# Side-chain choices in a minibinder against YafY

A tryptophan on one of the target's helices, with phenylalanine, leucine and methionine nearby, is the landmark of this binding site. Elsewhere the site offers quite different chemistry, a cluster of arginines. The target is YafY from Gammaproteobacteria, a predicted DNA-binding transcriptional regulator with HTH and WYL domains, and the binder has 66 residues. Every structure and every effect on binding described here is computed, not measured.

Target sequence: MRVLSLLELLQSNNQLSGSELASHLGVDKRTVRRYIRVLEDLGIPVTSEHGCSGGYMLVAGYKLPPMMFTNEETLALSLGLLAAKNLRLADTEAAISGVQAKLERVMPAKLKSRARAIAGNINIMLPVAAADTPRQHLEPLLNAIEQQYSVIISYAANQQPPITRQVDPYGLLFRQGRWYMSGYCHLRQELRTFRLDRLHHVEPLTDSFIRPADFNSAEHFQHSLNNMAGNMDVQVLLHTDQRTAAEVLGAMAGMLKPQNGGLLLNSRTDSSDCFALWLSQLPFDFSIIQPPELKQALKRHADKLMQFAGN

Starting binder: MKIIRIKTLEEAEKYAERESDKYELEYLGEKGNTWYYDYATFYYNPKTKVLFVGVFQEPLTKEDLQ

Predicted starting complex, target first:
Amino acid sequence: MRVLSLLELLQSNNQLSGSELASHLGVDKRTVRRYIRVLEDLGIPVTSEHGCSGGYMLVAGYKLPPMMFTNEETLALSLGLLAAKNLRLADTEAAISGVQAKLERVMPAKLKSRARAIAGNINIMLPVAAADTPRQHLEPLLNAIEQQYSVIISYAANQQPPITRQVDPYGLLFRQGRWYMSGYCHLRQELRTFRLDRLHHVEPLTDSFIRPADFNSAEHFQHSLNNMAGNMDVQVLLHTDQRTAAEVLGAMAGMLKPQNGGLLLNSRTDSSDCFALWLSQLPFDFSIIQPPELKQALKRHADKLMQFAGN
Amino acid sequence: MKIIRIKTLEEAEKYAERESDKYELEYLGEKGNTWYYDYATFYYNPKTKVLFVGVFQEPLTKEDLQ
Repeated sequence: MRVLSLLELLQSNNQLSGSELASHLGVDKRTVRRYIRVLEDLGIPVTSEHGCSGGYMLVAGYKLPPMMFTNEETLALSLGLLAAKNLRLADTEAAISGVQAKLERVMPAKLKSRARAIAGNINIMLPVAAADTPRQHLEPLLNAIEQQYSVIISYAANQQPPITRQVDPYGLLFRQGRWYMSGYCHLRQELRTFRLDRLHHVEPLTDSFIRPADFNSAEHFQHSLNNMAGNMDVQVLLHTDQRTAAEVLGAMAGMLKPQNGGLLLNSRTDSSDCFALWLSQLPFDFSIIQPPELKQALKRHADKLMQFAGN
Repeated sequence: MKIIRIKTLEEAEKYAERESDKYELEYLGEKGNTWYYDYATFYYNPKTKVLFVGVFQEPLTKEDLQ
């Protein structure tokens, strides 16, 4: 308890003599030296000057409270900082290095050595290299998301000049090397996702909005991809070879997997009736593996054709 | 793979453009009746009048196109 009071005195003052510390704490100078040793044993960097005007001070630049980390916590922090470099946010490299330096000042020598070995010997390679994203856009968007106020953005879609629009920003997502913002777009009057690297300007407005409860940017992005692909899984074995399949499917034939008896189509659809109609027009045989709804749709189509033929 | 019946190549191209704008896809290029985007590829077969939409969980890049 009094050891923590000693630490607080050193954090609040540039330098204090052993006599000054003793007076503030109501203890003798021998007790102050004992407390200093306790702080050093805890890994707190205290230095001293000898002589008549000598005193105790924290190592220059030390601002963090004393923290003790387990080996597991040190690994997590070191990997986390290494991963943060891979987000490629512009102007964050100095901040990341500063955090590393601050943490190293409070680590025991064994943990410090391990943190440095991790940083030097572990490489993280993303499937798609992260693009640099200006921090100037990230921070205003984070503020707007937190405070729930609208923004005006200047946004340049694919190879087009920037268009200004009002957006109610809901959340951010980092995926596959890029930052995205999802929000309600007043121009399109729907929920949209915007790439941060395509923003030219972000300006906060005074207009406020209410973010939907439980909004999650990652779930929204995944839902968007699923909606584009369709909501029903299908598996069909095509009784044909790759060349013949490519005459029908074009570039999509690359999605087929060779399997005993032909080529396996693993896909999604939003309409079993549309998929069944397409299957009925194939110039080769096929077997529907799943789902039963697709088999039923094909049977309905066959029954209709039988009716047209006069049965 | 999503399958859509579309009467003309022009309508297929407009469909791909609207979908790519809606989902903010990055255009990578085109070849023939195929439009390549980072998270999707659109292929139109004019004989069958069918547009195929392939959606990817990992994005394509320009270097992936062959």

That tryptophan is the target's W278, and the binder's I3 and F52 start out against it, while the binder's E24 and E26 face the arginines. Throughout, residues numbered up to 66 belong to the binder and those above 100 to the target. Each mutant is made from, and compared with, the current lead, meaning the best design so far.

1. The binder's I3, on its first strand, rests against the target's F275 and W278. What happens with I3→L, which only moves a branch of the side chain? The mutant ranks lower. Leucine touches C274 instead, and the neighbouring M1 and K2 change their contacts, suggesting that shape matters here as well as hydrophobicity.

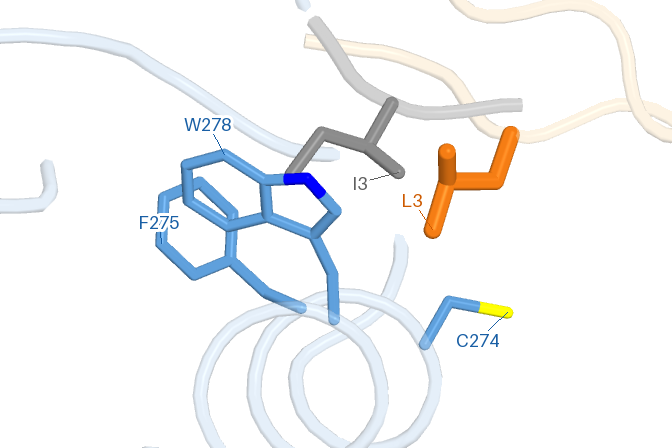
I3→L, with the old side chain in gray, the new one in orange, and the target's C274, F275 and W278 in blue. Each close-up shows one of several predicted models, with close polar atoms joined by dashes; the text follows the consensus of the predictions, so the two can differ.

2. Loop residue E24 forms salt bridges with R192 and R198, hydrogen-bonds to Y155 and touches T193. What does removing its charge with E24→I do? The ranking hardly moves. Isoleucine lies against Y180 and T193, its backbone bonds to R175, and the binder's D38 pairs with that arginine. These contacts may offset the lost ones.

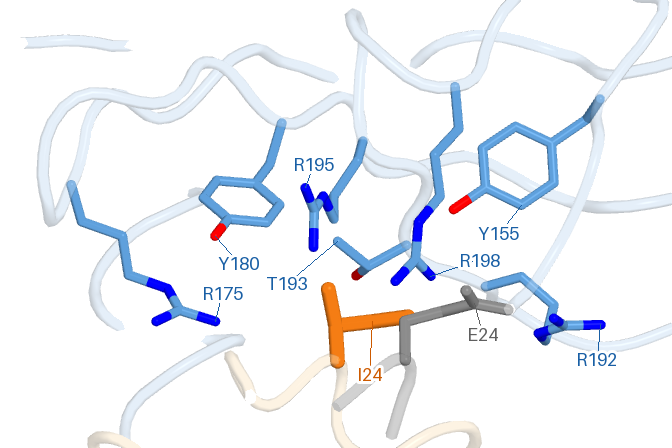
E24→I among the target's Y155, R175, Y180, R192, T193 and R198.

3. N45, on the fourth strand, hydrogen-bonds to the backbone of the target's V248. Does N45→D make a difference? None to speak of. Aspartate lacks the amide's donor group and finds no lasting partner, so that bond probably contributes little.

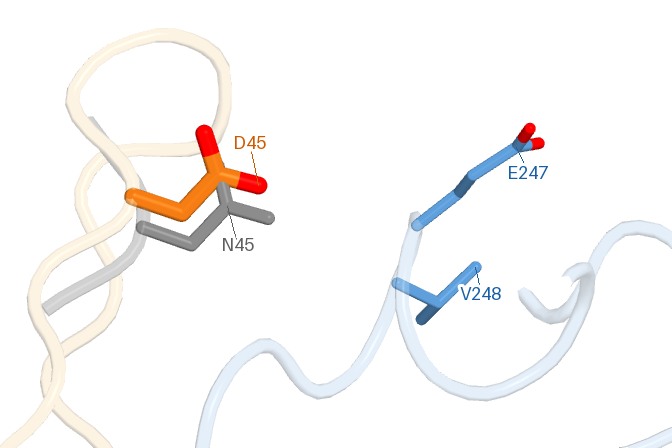
N45→D beside the target's E247 and V248.

4. On the first strand, R5 leans on L277 and hydrogen-bonds to Q281. How does R5→Y fare? The modelled interface improves, and this mutant becomes the current lead. Tyrosine keeps both interactions, reaches C274 and bonds to the backbone of W278. A rigid ring with a polar tip seems well suited to this helix surface.

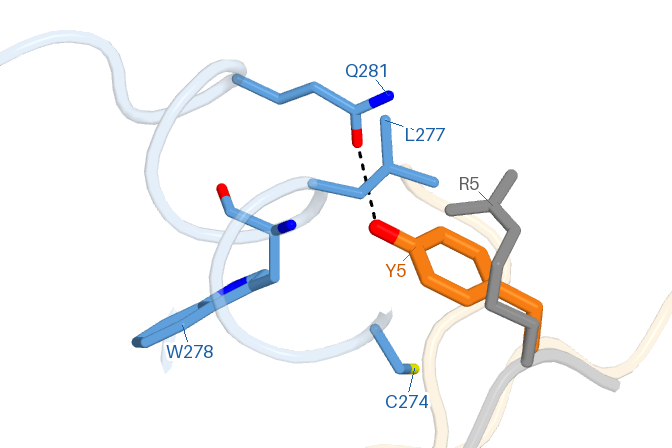
R5→Y with the target's C274, L277, W278 and Q281.

5. W35, on the third strand, has no consistent contact with the target. What should we expect of W35→L? It is a poorer predicted binder. Leucine makes no steady contact either, so direct interactions do not explain the result. Contacts shift elsewhere, including a lost salt bridge from D38 to R178, so perhaps the tryptophan supports the binder's own fold.

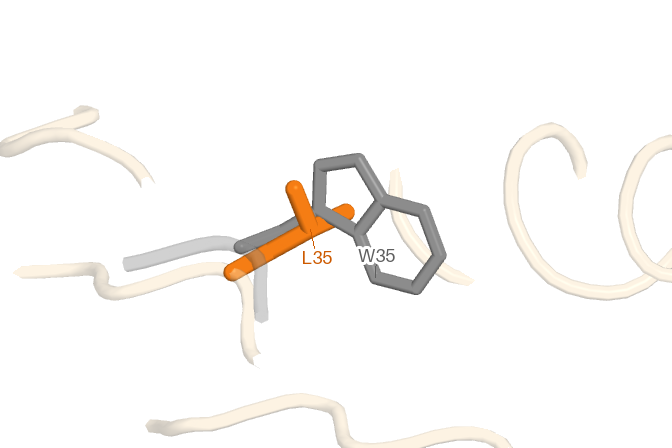
W35→L, with no target residue near enough to draw.

6. From the fifth strand, F52 reaches V248, L249, M252 and W278. How does the smaller side chain of F52→I compare? The modelled interface deteriorates. Isoleucine retains only L249, and is probably too short to span the hydrophobic patch that the ring covers.

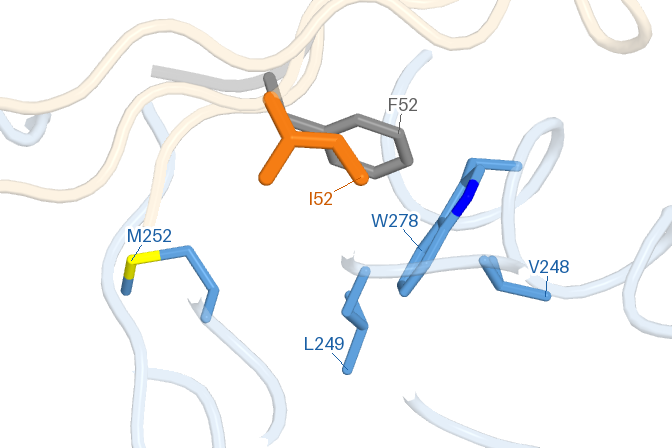
F52→I facing the target's V248, L249, M252 and W278.

7. I3 sits on F275 and W278, while T34, on the third strand, grazes A251. What comes of I3→F/T34→V? A large predicted loss. Phenylalanine keeps both aromatic partners and adds C274, and valine has no stable contact. Meanwhile M1 leaves L249, and K2 loses its salt bridge to D270. The larger ring may displace the binder's N-terminus, but the effects of the two substitutions cannot be separated.

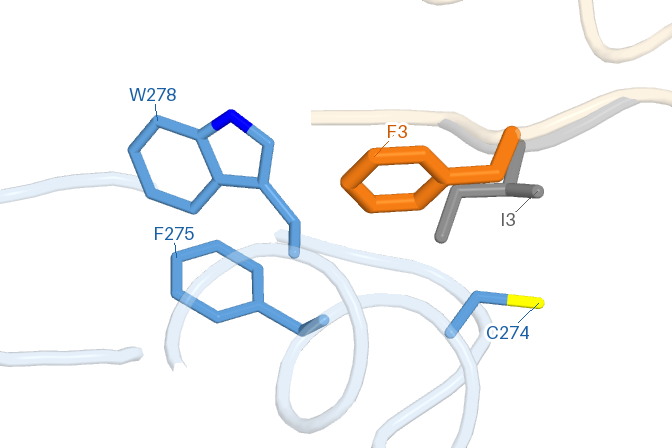
I3→F near the target's C274, F275 and W278, with the old binder laid onto the new pose.

8. Loop residue F56 only brushes the target's L225. What if it takes on a charge, through F56→R? The mutant ranks higher and is now the current lead. Arginine brushes L225 just as lightly, and elsewhere M1 gains contact with F275. Nothing in the contacts at position 56 accounts for the gain.

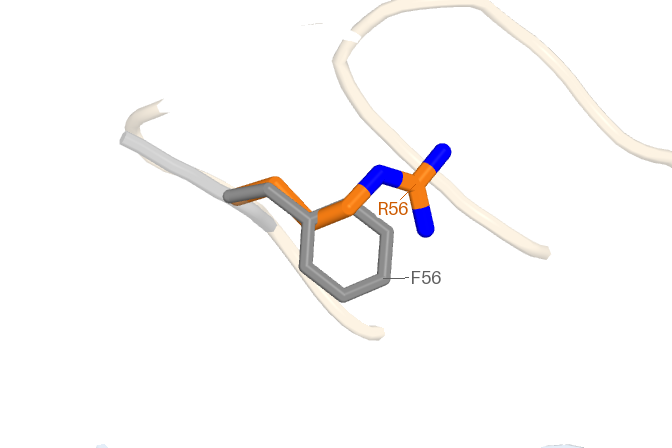
F56→R, with no target residue within drawing distance.

9. In the current lead, E24 pairs with R192. Does the shorter acid of E24→D change matters? Predicted binding stays about level, and the lead keeps its glutamate. Aspartate pairs with R198 instead and bonds to Y155. With several partners close together, this position appears able to trade one for another.

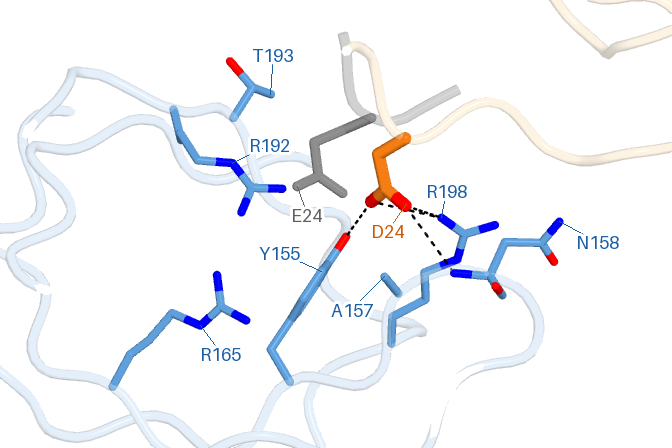
E24→D among the target's Y155, N158, R192, T193 and R198.

10. Q57, in a loop, hydrogen-bonds to Q222 and, through its backbone, to R175. Where does Q57→K land? Below the current lead. Lysine holds neither bond. It cannot reproduce the amide's hydrogen bonding, and its positive charge may be unwelcome near the target's R175.

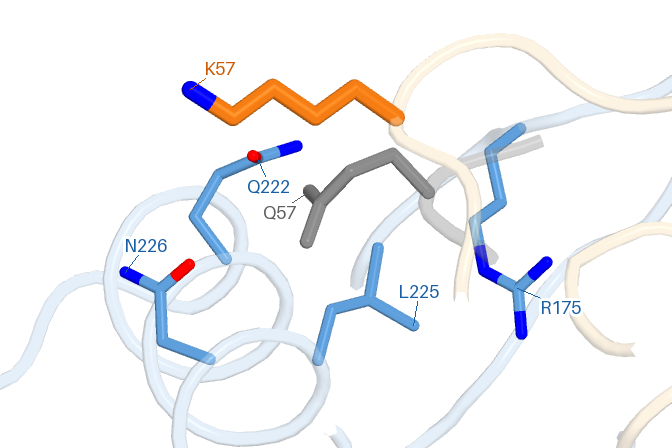
Q57→K with the target's R175, Q222, L225 and N226.

11. The binder's M1 nestles among L249, M252, L265, F275 and W278, its backbone bonded to S267, R268 and T269. V53, on the fifth strand, skims M252. What follows from M1→I/V53→L? The modelled interface deteriorates sharply. I1 keeps only L265 and the bond to S267, while L53 lightly meets M228 and M252. Losing methionine's flexible reach is the likelier cause, though neither substitution is tested alone.

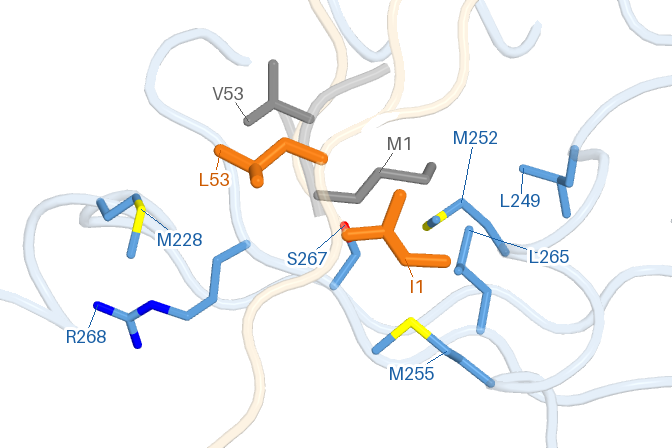
M1→I/V53→L with the target's M228, L249, M252, L265, S267 and R268.

12. I3 now touches C274 as well as F275 and W278. How does I3→L behave in a lead that carries Y5 and R56? It ranks far lower. This time leucine holds F275 and W278 but not C274, and M1 loses both aromatic residues. The details differ from the earlier attempt, yet each time M1 and K2 are disturbed, so isoleucine may help seat the whole N-terminus.

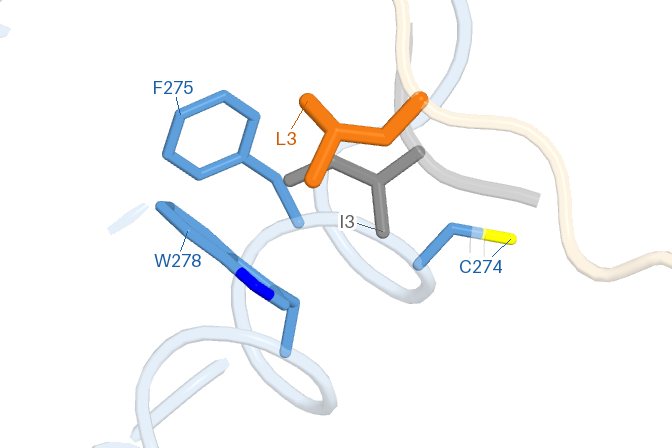
I3→L beside the target's C274, F275 and W278.

13. I4, on the first strand, has no regular partner on the target, and K22, on the first helix, just reaches R192. What is the effect of I4→K/K22→E? A predicted gain, and both substitutions pass into the current lead. K4 forms a salt bridge with D270 as K2 gives up its own, and E22 pairs with R188 despite the nearby negative charge of E190. Better charge matching is a plausible reason, but either substitution, or both, could be responsible.

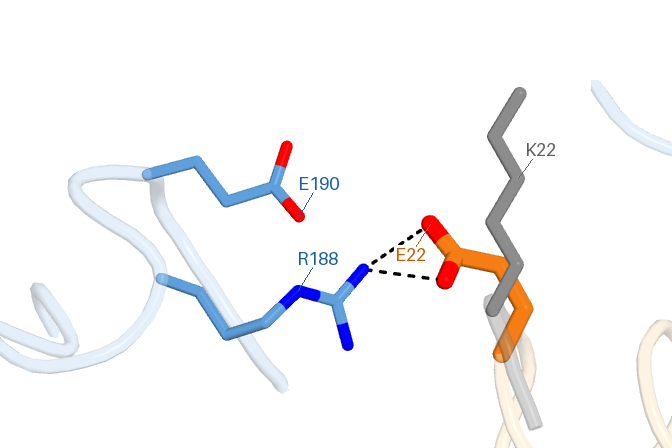
K22→E near the target's R188 and E190.

14. S20, also on the first helix, makes no sustained contact. Does S20→V shift the ranking? Not appreciably, so serine stays. Valine only grazes N158, and although the neighbouring D21 gains a salt bridge to R188, position 20 itself seems peripheral.

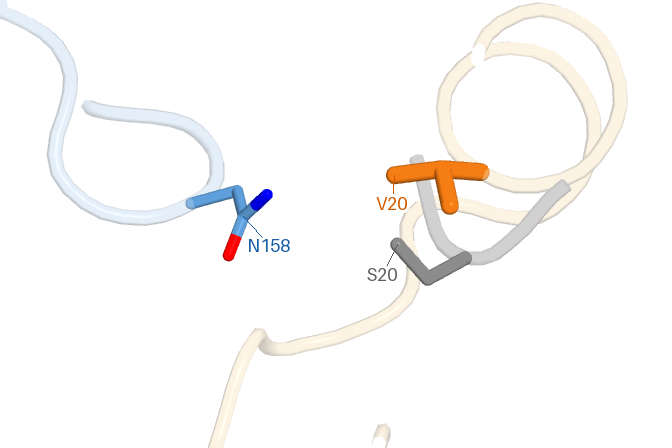
S20→V with the target's N158.

15. Y5 lies on L277 and bonds to Q281 and the W278 backbone, while V53 is in slight contact with M228 and M252. How does Y5→E/V53→I turn out? It is a much poorer predicted binder. Glutamate still touches L277 but loses the hydrogen bonds, whereas I53 sits much as valine does. That points toward position 5, without excluding a part for position 53.

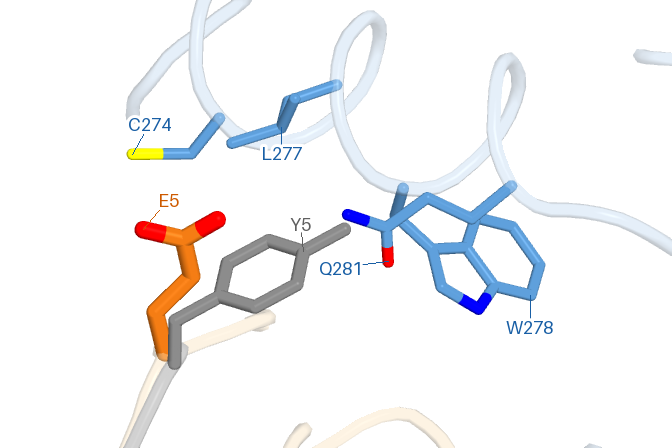
Y5→E against the target's C274, L277, W278 and Q281.

16. K4 pairs with D270, and E19, on the first helix, is at the fringe of M228. What does K4→R/E19→F bring? Essentially the same rank, and neither substitution is kept. Arginine preserves the salt bridge and phenylalanine settles on M228. Either positive side chain appears to serve at position 4, while the added packing brings no evident benefit in this pairing.

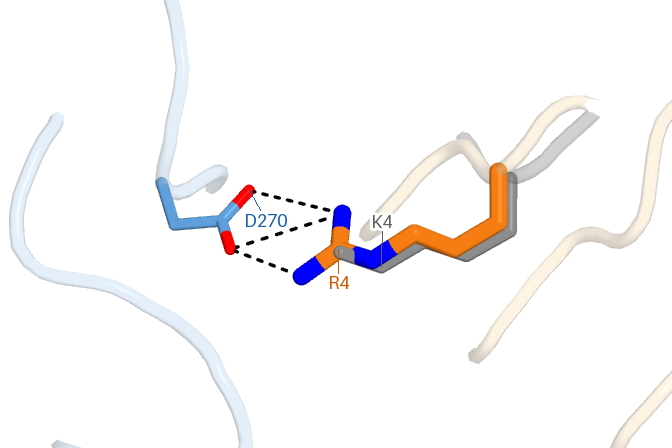
K4→R beside the target's D270.

17. Loop residue E26 forms salt bridges with R178 and R195, while E58, in another loop, has no persistent contact. What about E26→D/E58→Q? The mutant roughly ties with the current lead, which stays in place. D26 keeps both arginines and adds R198, and Q58 bonds to Q176. However, E24 loses R198, so the acids may largely be redistributing the same partners.

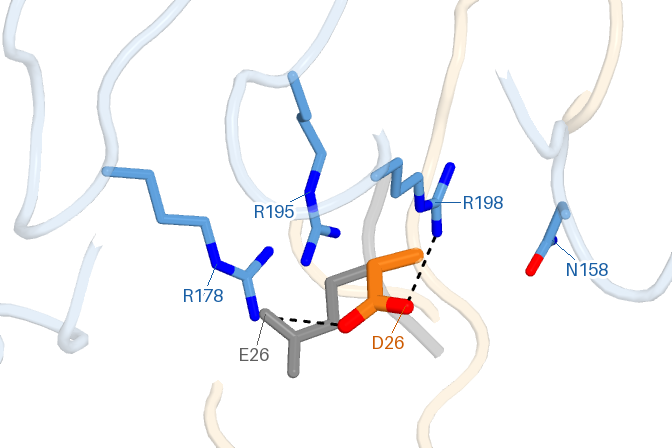
E26→D among the target's N158, R178, R195 and R198.

The best design overall is mutant 13, which carries I4→K/R5→Y/K22→E/F56→R relative to the start. It ranks far higher than the starting binder, and its interface is predicted with confidence.

Final binder: MKIKYIKTLEEAEKYAERESDEYELEYLGEKGNTWYYDYATFYYNPKTKVLFVGVRQEPLTKEDLQ

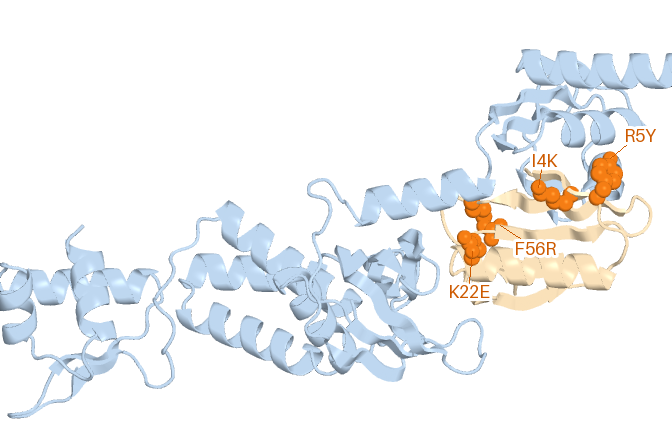
The whole final complex, with the target in pale blue, the binder in pale orange, and the side chains that differ from the start as orange spheres.

What, then, does this target want from a binder? The predictions favor a closely fitted hydrophobic group around the target's W278, F275, L249 and M252: a flexible methionine at binder position 1, isoleucine at 3 and phenylalanine at 52. They also favor tyrosine at 5, which combines packing with hydrogen bonds, and glutamine at 57, facing Q222. The binder's Y23, Y39 and V55 cover the target helix from F221 to A229, though no substitution tests them.

Around this core, the favored design matches charges, with a positive side chain at 4 for D270 and acids at 22, 24 and 26 for the arginines. That region looks forgiving, since aspartate serves at 24 or 26, and 24 even accepts isoleucine. Arginine at 56 and tryptophan at 35 are preferred for reasons their contacts leave open. The predictions argue against leucine at 3 or 35, isoleucine at 52 and lysine at 57. On the less certain evidence of paired substitutions, they also discourage isoleucine at 1, phenylalanine at 3 and glutamate at 5.